# Side-chain swaps in a nanobody against a DUF6197 family protein

The surface covered by the nanobody lay on a DUF6197 family protein from Methylobacterium and combined helical faces with loops, mixing acidic, aromatic and aliphatic side chains. All structures and binding effects described here were predicted by a model, and none is an experimental result.

Target sequence: MSDALEQLRASRSLLADPAAWTRETYARDRYGDPVHSAFDEAACWCAYGALERQGASGSSEASEYLRSAALVLFDSWPACVNDDRGHEAVLHMFDRAIELAESQS

Starting nanobody: QVQLQESGGGLVQSGGSLRLSCAASRNILSLSIVGWYRQAPGNQRELVASIARIGLTVYVDSVKGRFTISRDIAENTVYLQMNSLNPEDTAVYYCKGVRDRGYGVTEYWGKGTQVTVSS

Structure prediction before any mutation:
């Protein structure tokens, strides 16, 4: 399993609970204040924040799969899908990104 | 700032082939995604195919098996090879480049090139 596929799957799992998902910033603590996505106090994440939590930078292969998924599903970008279409669309975007990554292995 | 210029459009008979080129003014690897879009009269622009920085290609269902997106990094050019063309492929084809930095996204569009497929 590639690092990208593992990171996408871990991010999808992290975001499965709506309480672990947020808008407008990469991550928030339990008080709703923005924090770095990798910090122990982070409690919820946007799509890119979840990937960053898993070690996948914006330039990573995992982020490339997520961008391609956002494009094919929504003609959009992951941050826009996250903030404008919401949690269910984010999960769909990750599922498609996982599918794309699986087809490359 | 990136400028994109399409070429290679024209008139072709049904069943024919065309190759579109999208020349970029800067290194195409600075773009997260380069994609081809098309717009037929009276319709919205729609995605046709894309190529990510890492080389991942994505196609919409209507063109799978007929169209191939590719690139030449040294020439800063992205191509769309269009085979088995039919009249429904008639449209203006646009090249789009995207720089996605998370909560900062910039889009660059070419001017378009006309593709006309006669029956």

Residues are numbered sequentially along each chain, without an antibody numbering scheme. Every swap was in the binder, and each step was compared with the parent, the best design up to that point.

1. Y103->F altered a CDR3 tyrosine that lay against target E24, T25, Y26, C46 and A79 and hydrogen-bonded to target D83. By the model, the variant was far less likely to bind. It could not be placed reliably. Phenylalanine lacks only the hydroxyl, suggesting that this group anchored the ring.

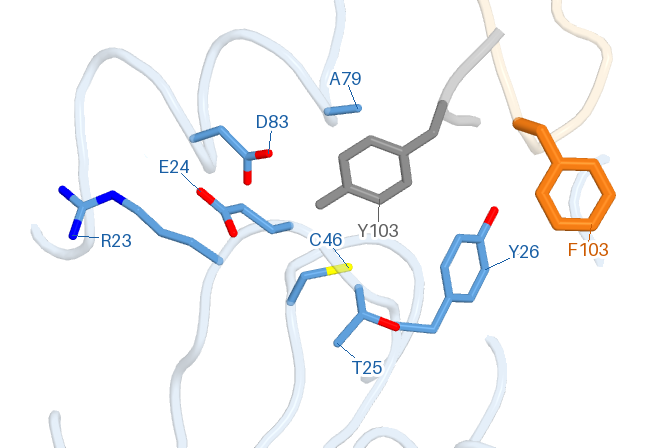
Y103->F overlaid on the parent's pose near target E24, Y26 and D83, with the old side chain gray, the new one orange and target residues blue. These views use one predicted model apiece and draw its polar contacts as dashes; the text follows the consensus of the predictions, so the two can differ.

2. R53->T replaced a CDR2 arginine that formed a salt bridge and a backbone hydrogen bond with target E64, close to the like charge of target R67. Binding became less likely in the model. Threonine kept only the backbone bond, so the salt bridge and packing probably outweighed any repulsion.

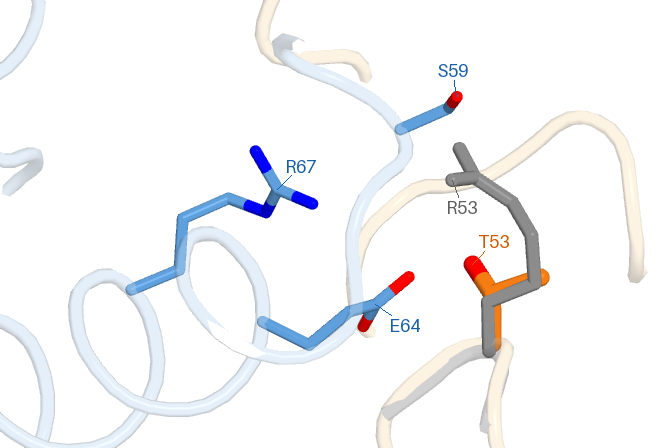
R53->T with target S59, E64 and R67.

3. S32->R + L56->T + E107->M changed residues touching target R67 (from CDR1), Y65 and Q104 (from CDR2), and W77 (from CDR3), respectively. The modelled likelihood of binding fell sharply. No dependable pose emerged. Arginine might have repelled target R67, but no swap could be singled out.

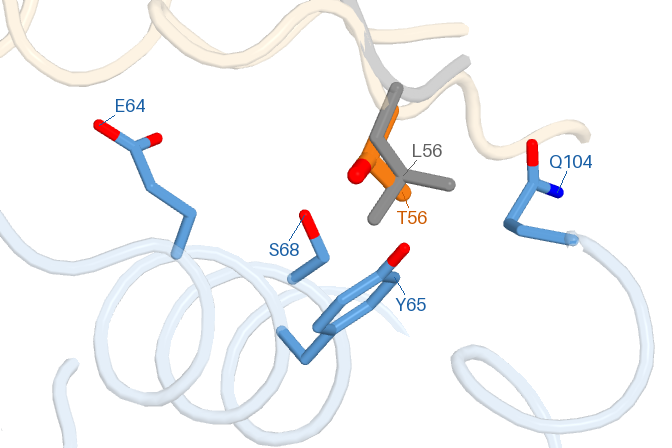
L56->T overlaid on the parent's pose near target Y65 and Q104.

4. D100->E + G102->Y + V105->P reworked CDR3. D100 had hydrogen-bonded to target Y48 and touched R67, G102 had grazed target Y26, Y48 and A79, and V105 had rested on target W77. The model judged this design much less likely to bind. Its placement was uncertain, and added bulk or a stiffer loop could each have contributed.

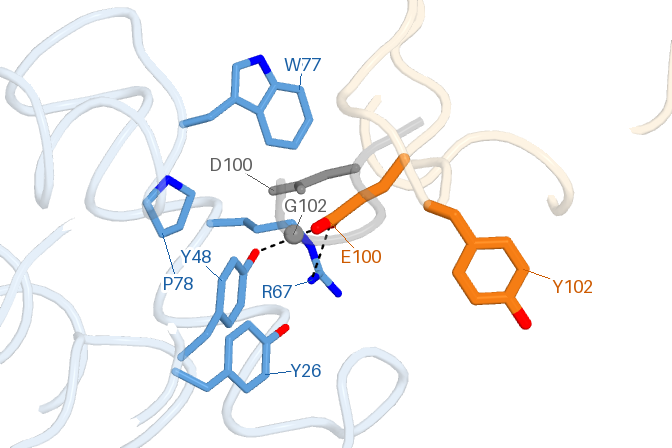
D100->E + G102->Y with target Y26, Y48, R67 and W77.

5. E107->F exchanged a glutamate lying against target W77. The variant was more likely to bind, by the model, and became the parent. Phenylalanine kept the contact, although binder V98 lost its own with W77. An aromatic ring presumably suited the tryptophan's broad face better than a carboxylate did.

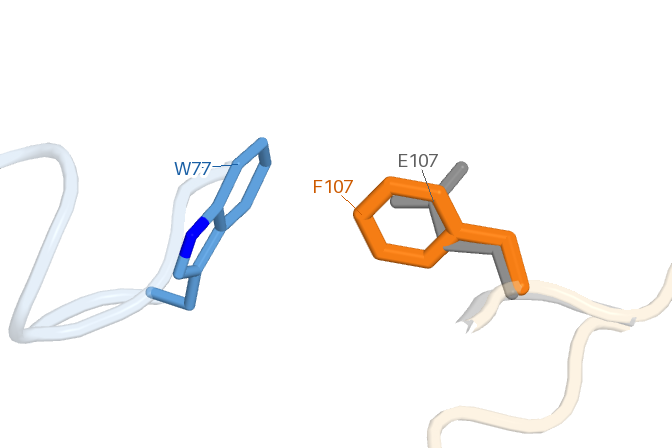
E107->F beside target W77.

6. Y103->H returned to the tyrosine bonded to target D83. Binding was predicted to be far less likely. The model found no convincing pose. Histidine can form hydrogen bonds, but its shorter reach may have kept it from D83.

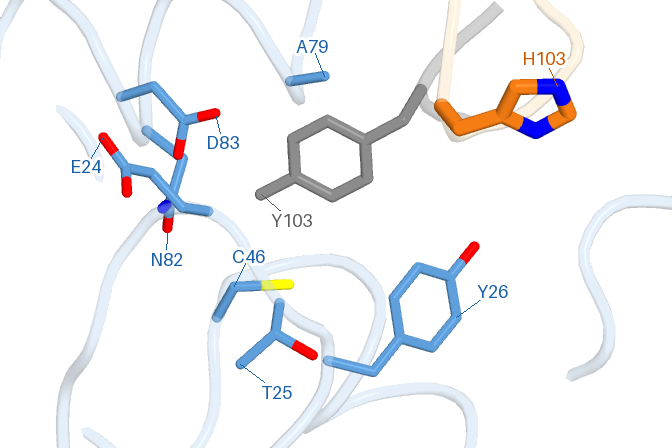
Y103->H with target E24, Y26, C46 and D83.

7. Y103->G removed that same side chain from its place among target T25, Y26, C46 and A79. This made binding much less likely in the model. The complex was left undefined, as might follow from losing both ring and hydroxyl.

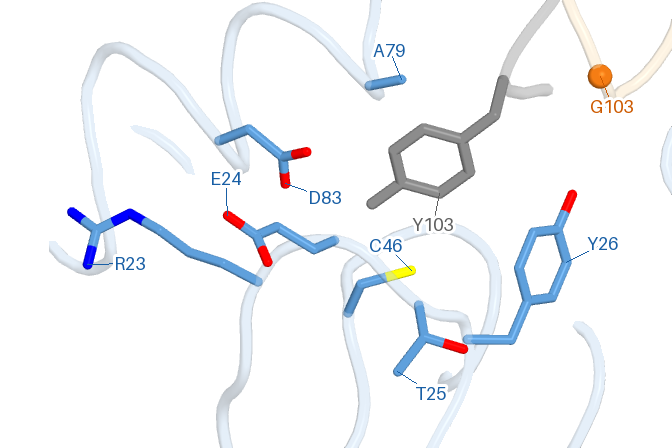
Y103->G overlaid on the parent's pose near target Y26, C46 and D83.

8. G102->W enlarged the glycine that brushed target Y26, Y48 and A79. The predicted chance of binding dropped steeply. No trustworthy pose was obtained. There may have been no room for the indole, or the loop may have needed glycine's backbone freedom.

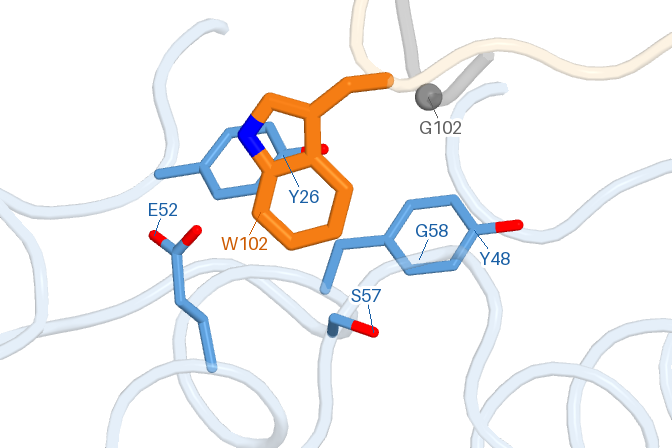
G102->W overlaid on the parent's pose near target Y26 and Y48.

9. L56->R replaced a leucine nestled against target Y65, L100 and Q104. The model rated the variant far less likely to bind. It did not settle into a clear position, plausibly because a long, charged side chain suited this largely nonpolar patch poorly.

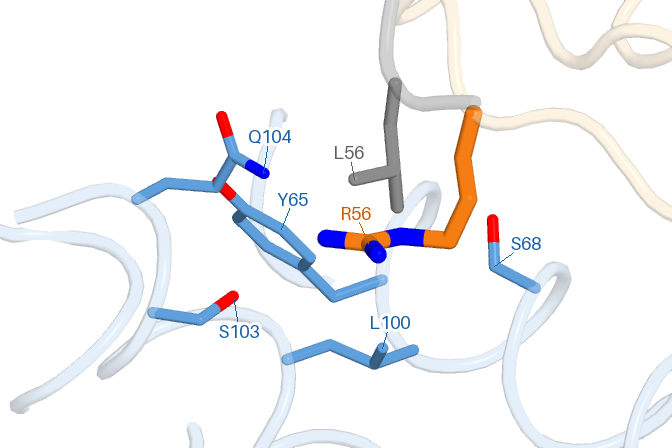
L56->R with target Y65, L100 and Q104.

10. S50->D changed a CDR2 serine in marginal contact with target L71. By the model, binding became much less likely. The pose was unreliable. Burying a carboxylate beside leucine would be costly, which may account for the result.

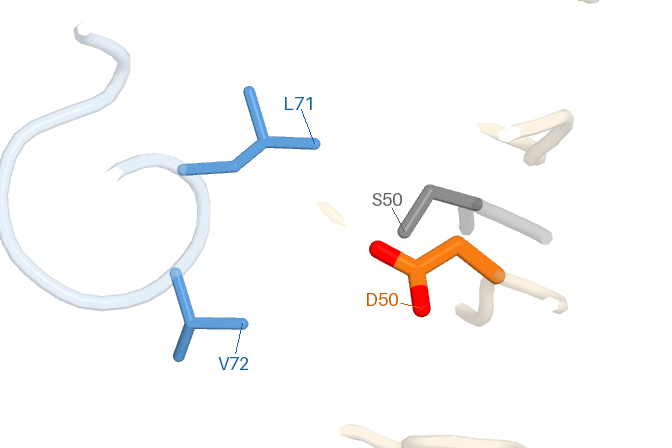
S50->D near target L71 and V72.

11. D100->E lengthened the aspartate that hydrogen-bonded to target Y48 and touched R67. This design was far less likely to bind, according to the model. Yet glutamate kept the hydrogen bond, reached target W77 and formed a salt bridge with R67, while binder S32 lost touch with R67. These contacts did not explain so large a decline.

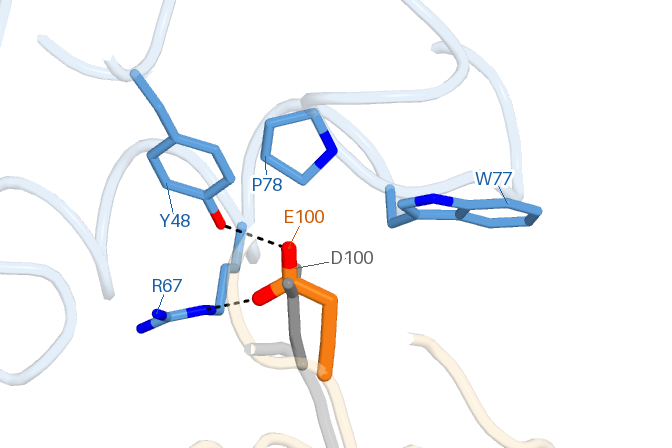
D100->E with target Y48, R67 and W77.

12. Y103->P put proline in place of the tyrosine spanning target E24, Y26 and D83. The modelled prospect of binding fell greatly. No pose was well supported. Proline offered neither ring stacking nor a hydroxyl, and might also have bent the loop.

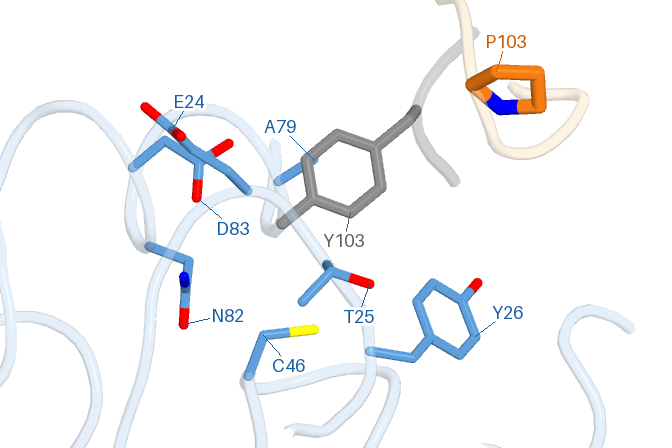
Y103->P with target E24, Y26, A79 and D83.

13. S32->N altered the serine resting on target R67. Binding became more likely in the model, and the swap was carried forward. Asparagine kept that contact and added a hydrogen bond to target E64, while binder D100 gained a salt bridge with R67. The longer amide probably helped by tying CDR1 to the charged helix face.

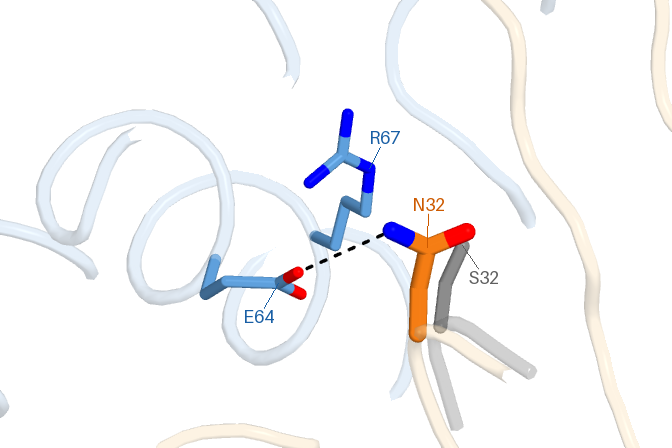
S32->N with target E64 and R67.

14. I33->N + S50->G + V105->I changed an isoleucine lying on target R67 and L71, the serine grazing L71, and the valine on target W77. The model found the combination more likely to bind, making it the parent. N33 now met W77, I105 stayed on it and binder V98 regained it. G50 still only skimmed L71, and binder I54 lost target E61. Fuller packing around W77 may have helped, but the swaps' individual contributions were unresolved.

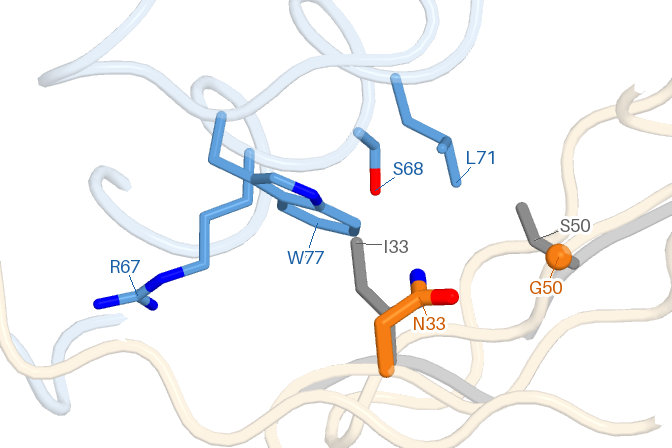
I33->N + S50->G with target R67, L71 and W77.

15. V98->H replaced a CDR3 valine touching target W77. The variant was predicted to be less likely to bind. Histidine made no persistent target contact, and binder N33 also lost W77, suggesting that the larger, more polar ring disturbed the cluster there.

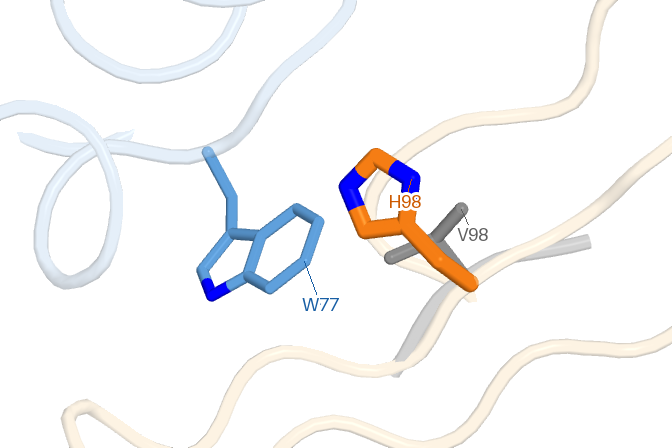
V98->H near target W77.

16. N33->D + G102->P + F107->L changed two residues against target W77 and the glycine skirting target Y26, Y48 and A79. Binding became far less likely, by the model. The complex had no reliable arrangement. New charge, a constrained backbone and a lost aromatic ring were all possible causes.

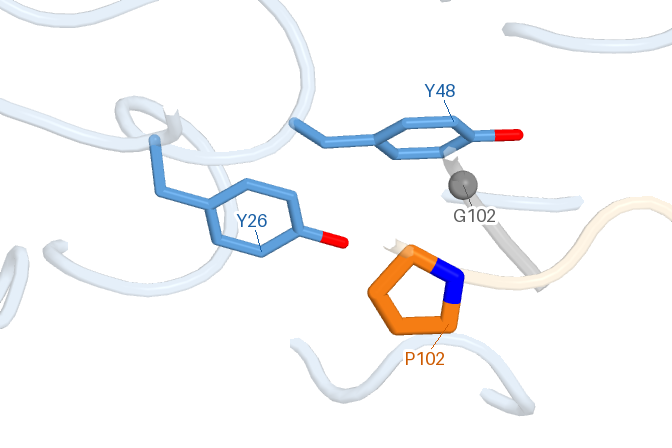
G102->P near target Y26 and Y48.

17. G50->N + V58->I + Y103->F altered the glycine near target L71, a CDR2 valine on target V72, and the tyrosine now bonded to both target D83 and the E24 backbone. The model made this design much less likely to bind. N50 pressed on L71 and I58 on target S68 and V72, but F103 merely brushed target Y26. Binder N33 lost target W77, binder Y37 lost its packing on target D75, and binder R53 lost a bond to the target S59 backbone and neared R67. Given step 1, the missing hydroxyl was a likely contributor.

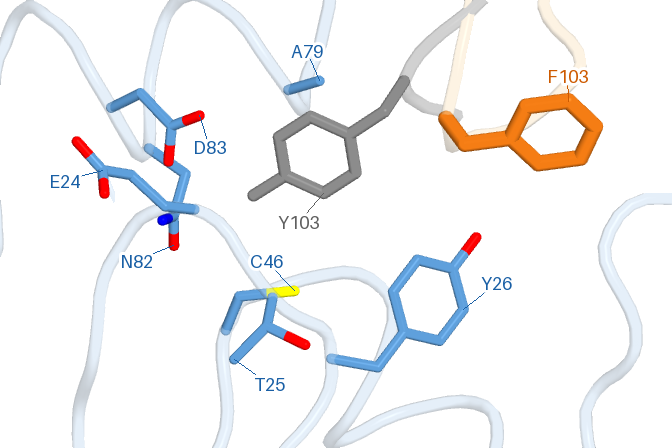
Y103->F with target E24, Y26, C46 and D83.

The best design came from step 14 and carried S32->N + I33->N + S50->G + V105->I + E107->F. By the model, it was far more likely to bind than the starting nanobody, and its interface was predicted with confidence.

Final nanobody: QVQLQESGGGLVQSGGSLRLSCAASRNILSLNNVGWYRQAPGNQRELVAGIARIGLTVYVDSVKGRFTISRDIAENTVYLQMNSLNPEDTAVYYCKGVRDRGYGITFYWGKGTQVTVSS

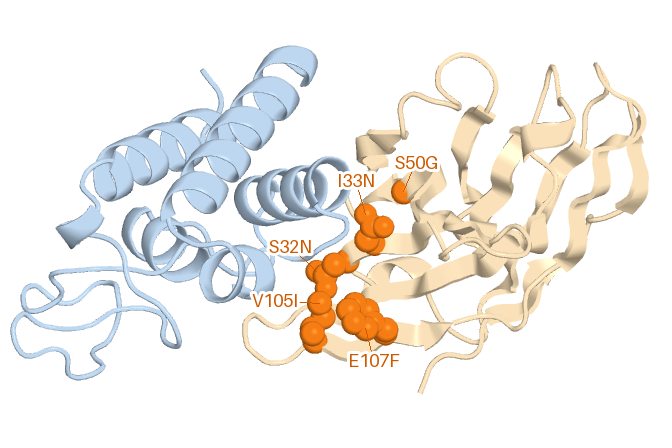
The final complex, with the target pale blue, the binder pale orange and side chains differing from the start as orange spheres.

The predictions favored a binder anchored by tyrosine at position 103, its ring against target Y26 and neighbouring residues and its hydroxyl apparently bonded to D83. Nearby, they favored glycine at 102 and the short acid D100, facing target Y48 and R67. Target W77 was best served by binder V98 and F107, with N33 and I105 adopted only as part of a combination. Target E64 suited an amide at 32 and arginine at 53, while the patch at target Y65 and L100 suited leucine at 56. Framework Y37 and L47 met target D75 and L71 but were never varied. The predictions argued against replacing Y103, adding bulk at 102, lengthening D100, trading R53 for threonine or V98 for histidine, and placing an acid at 50 or arginine at 56.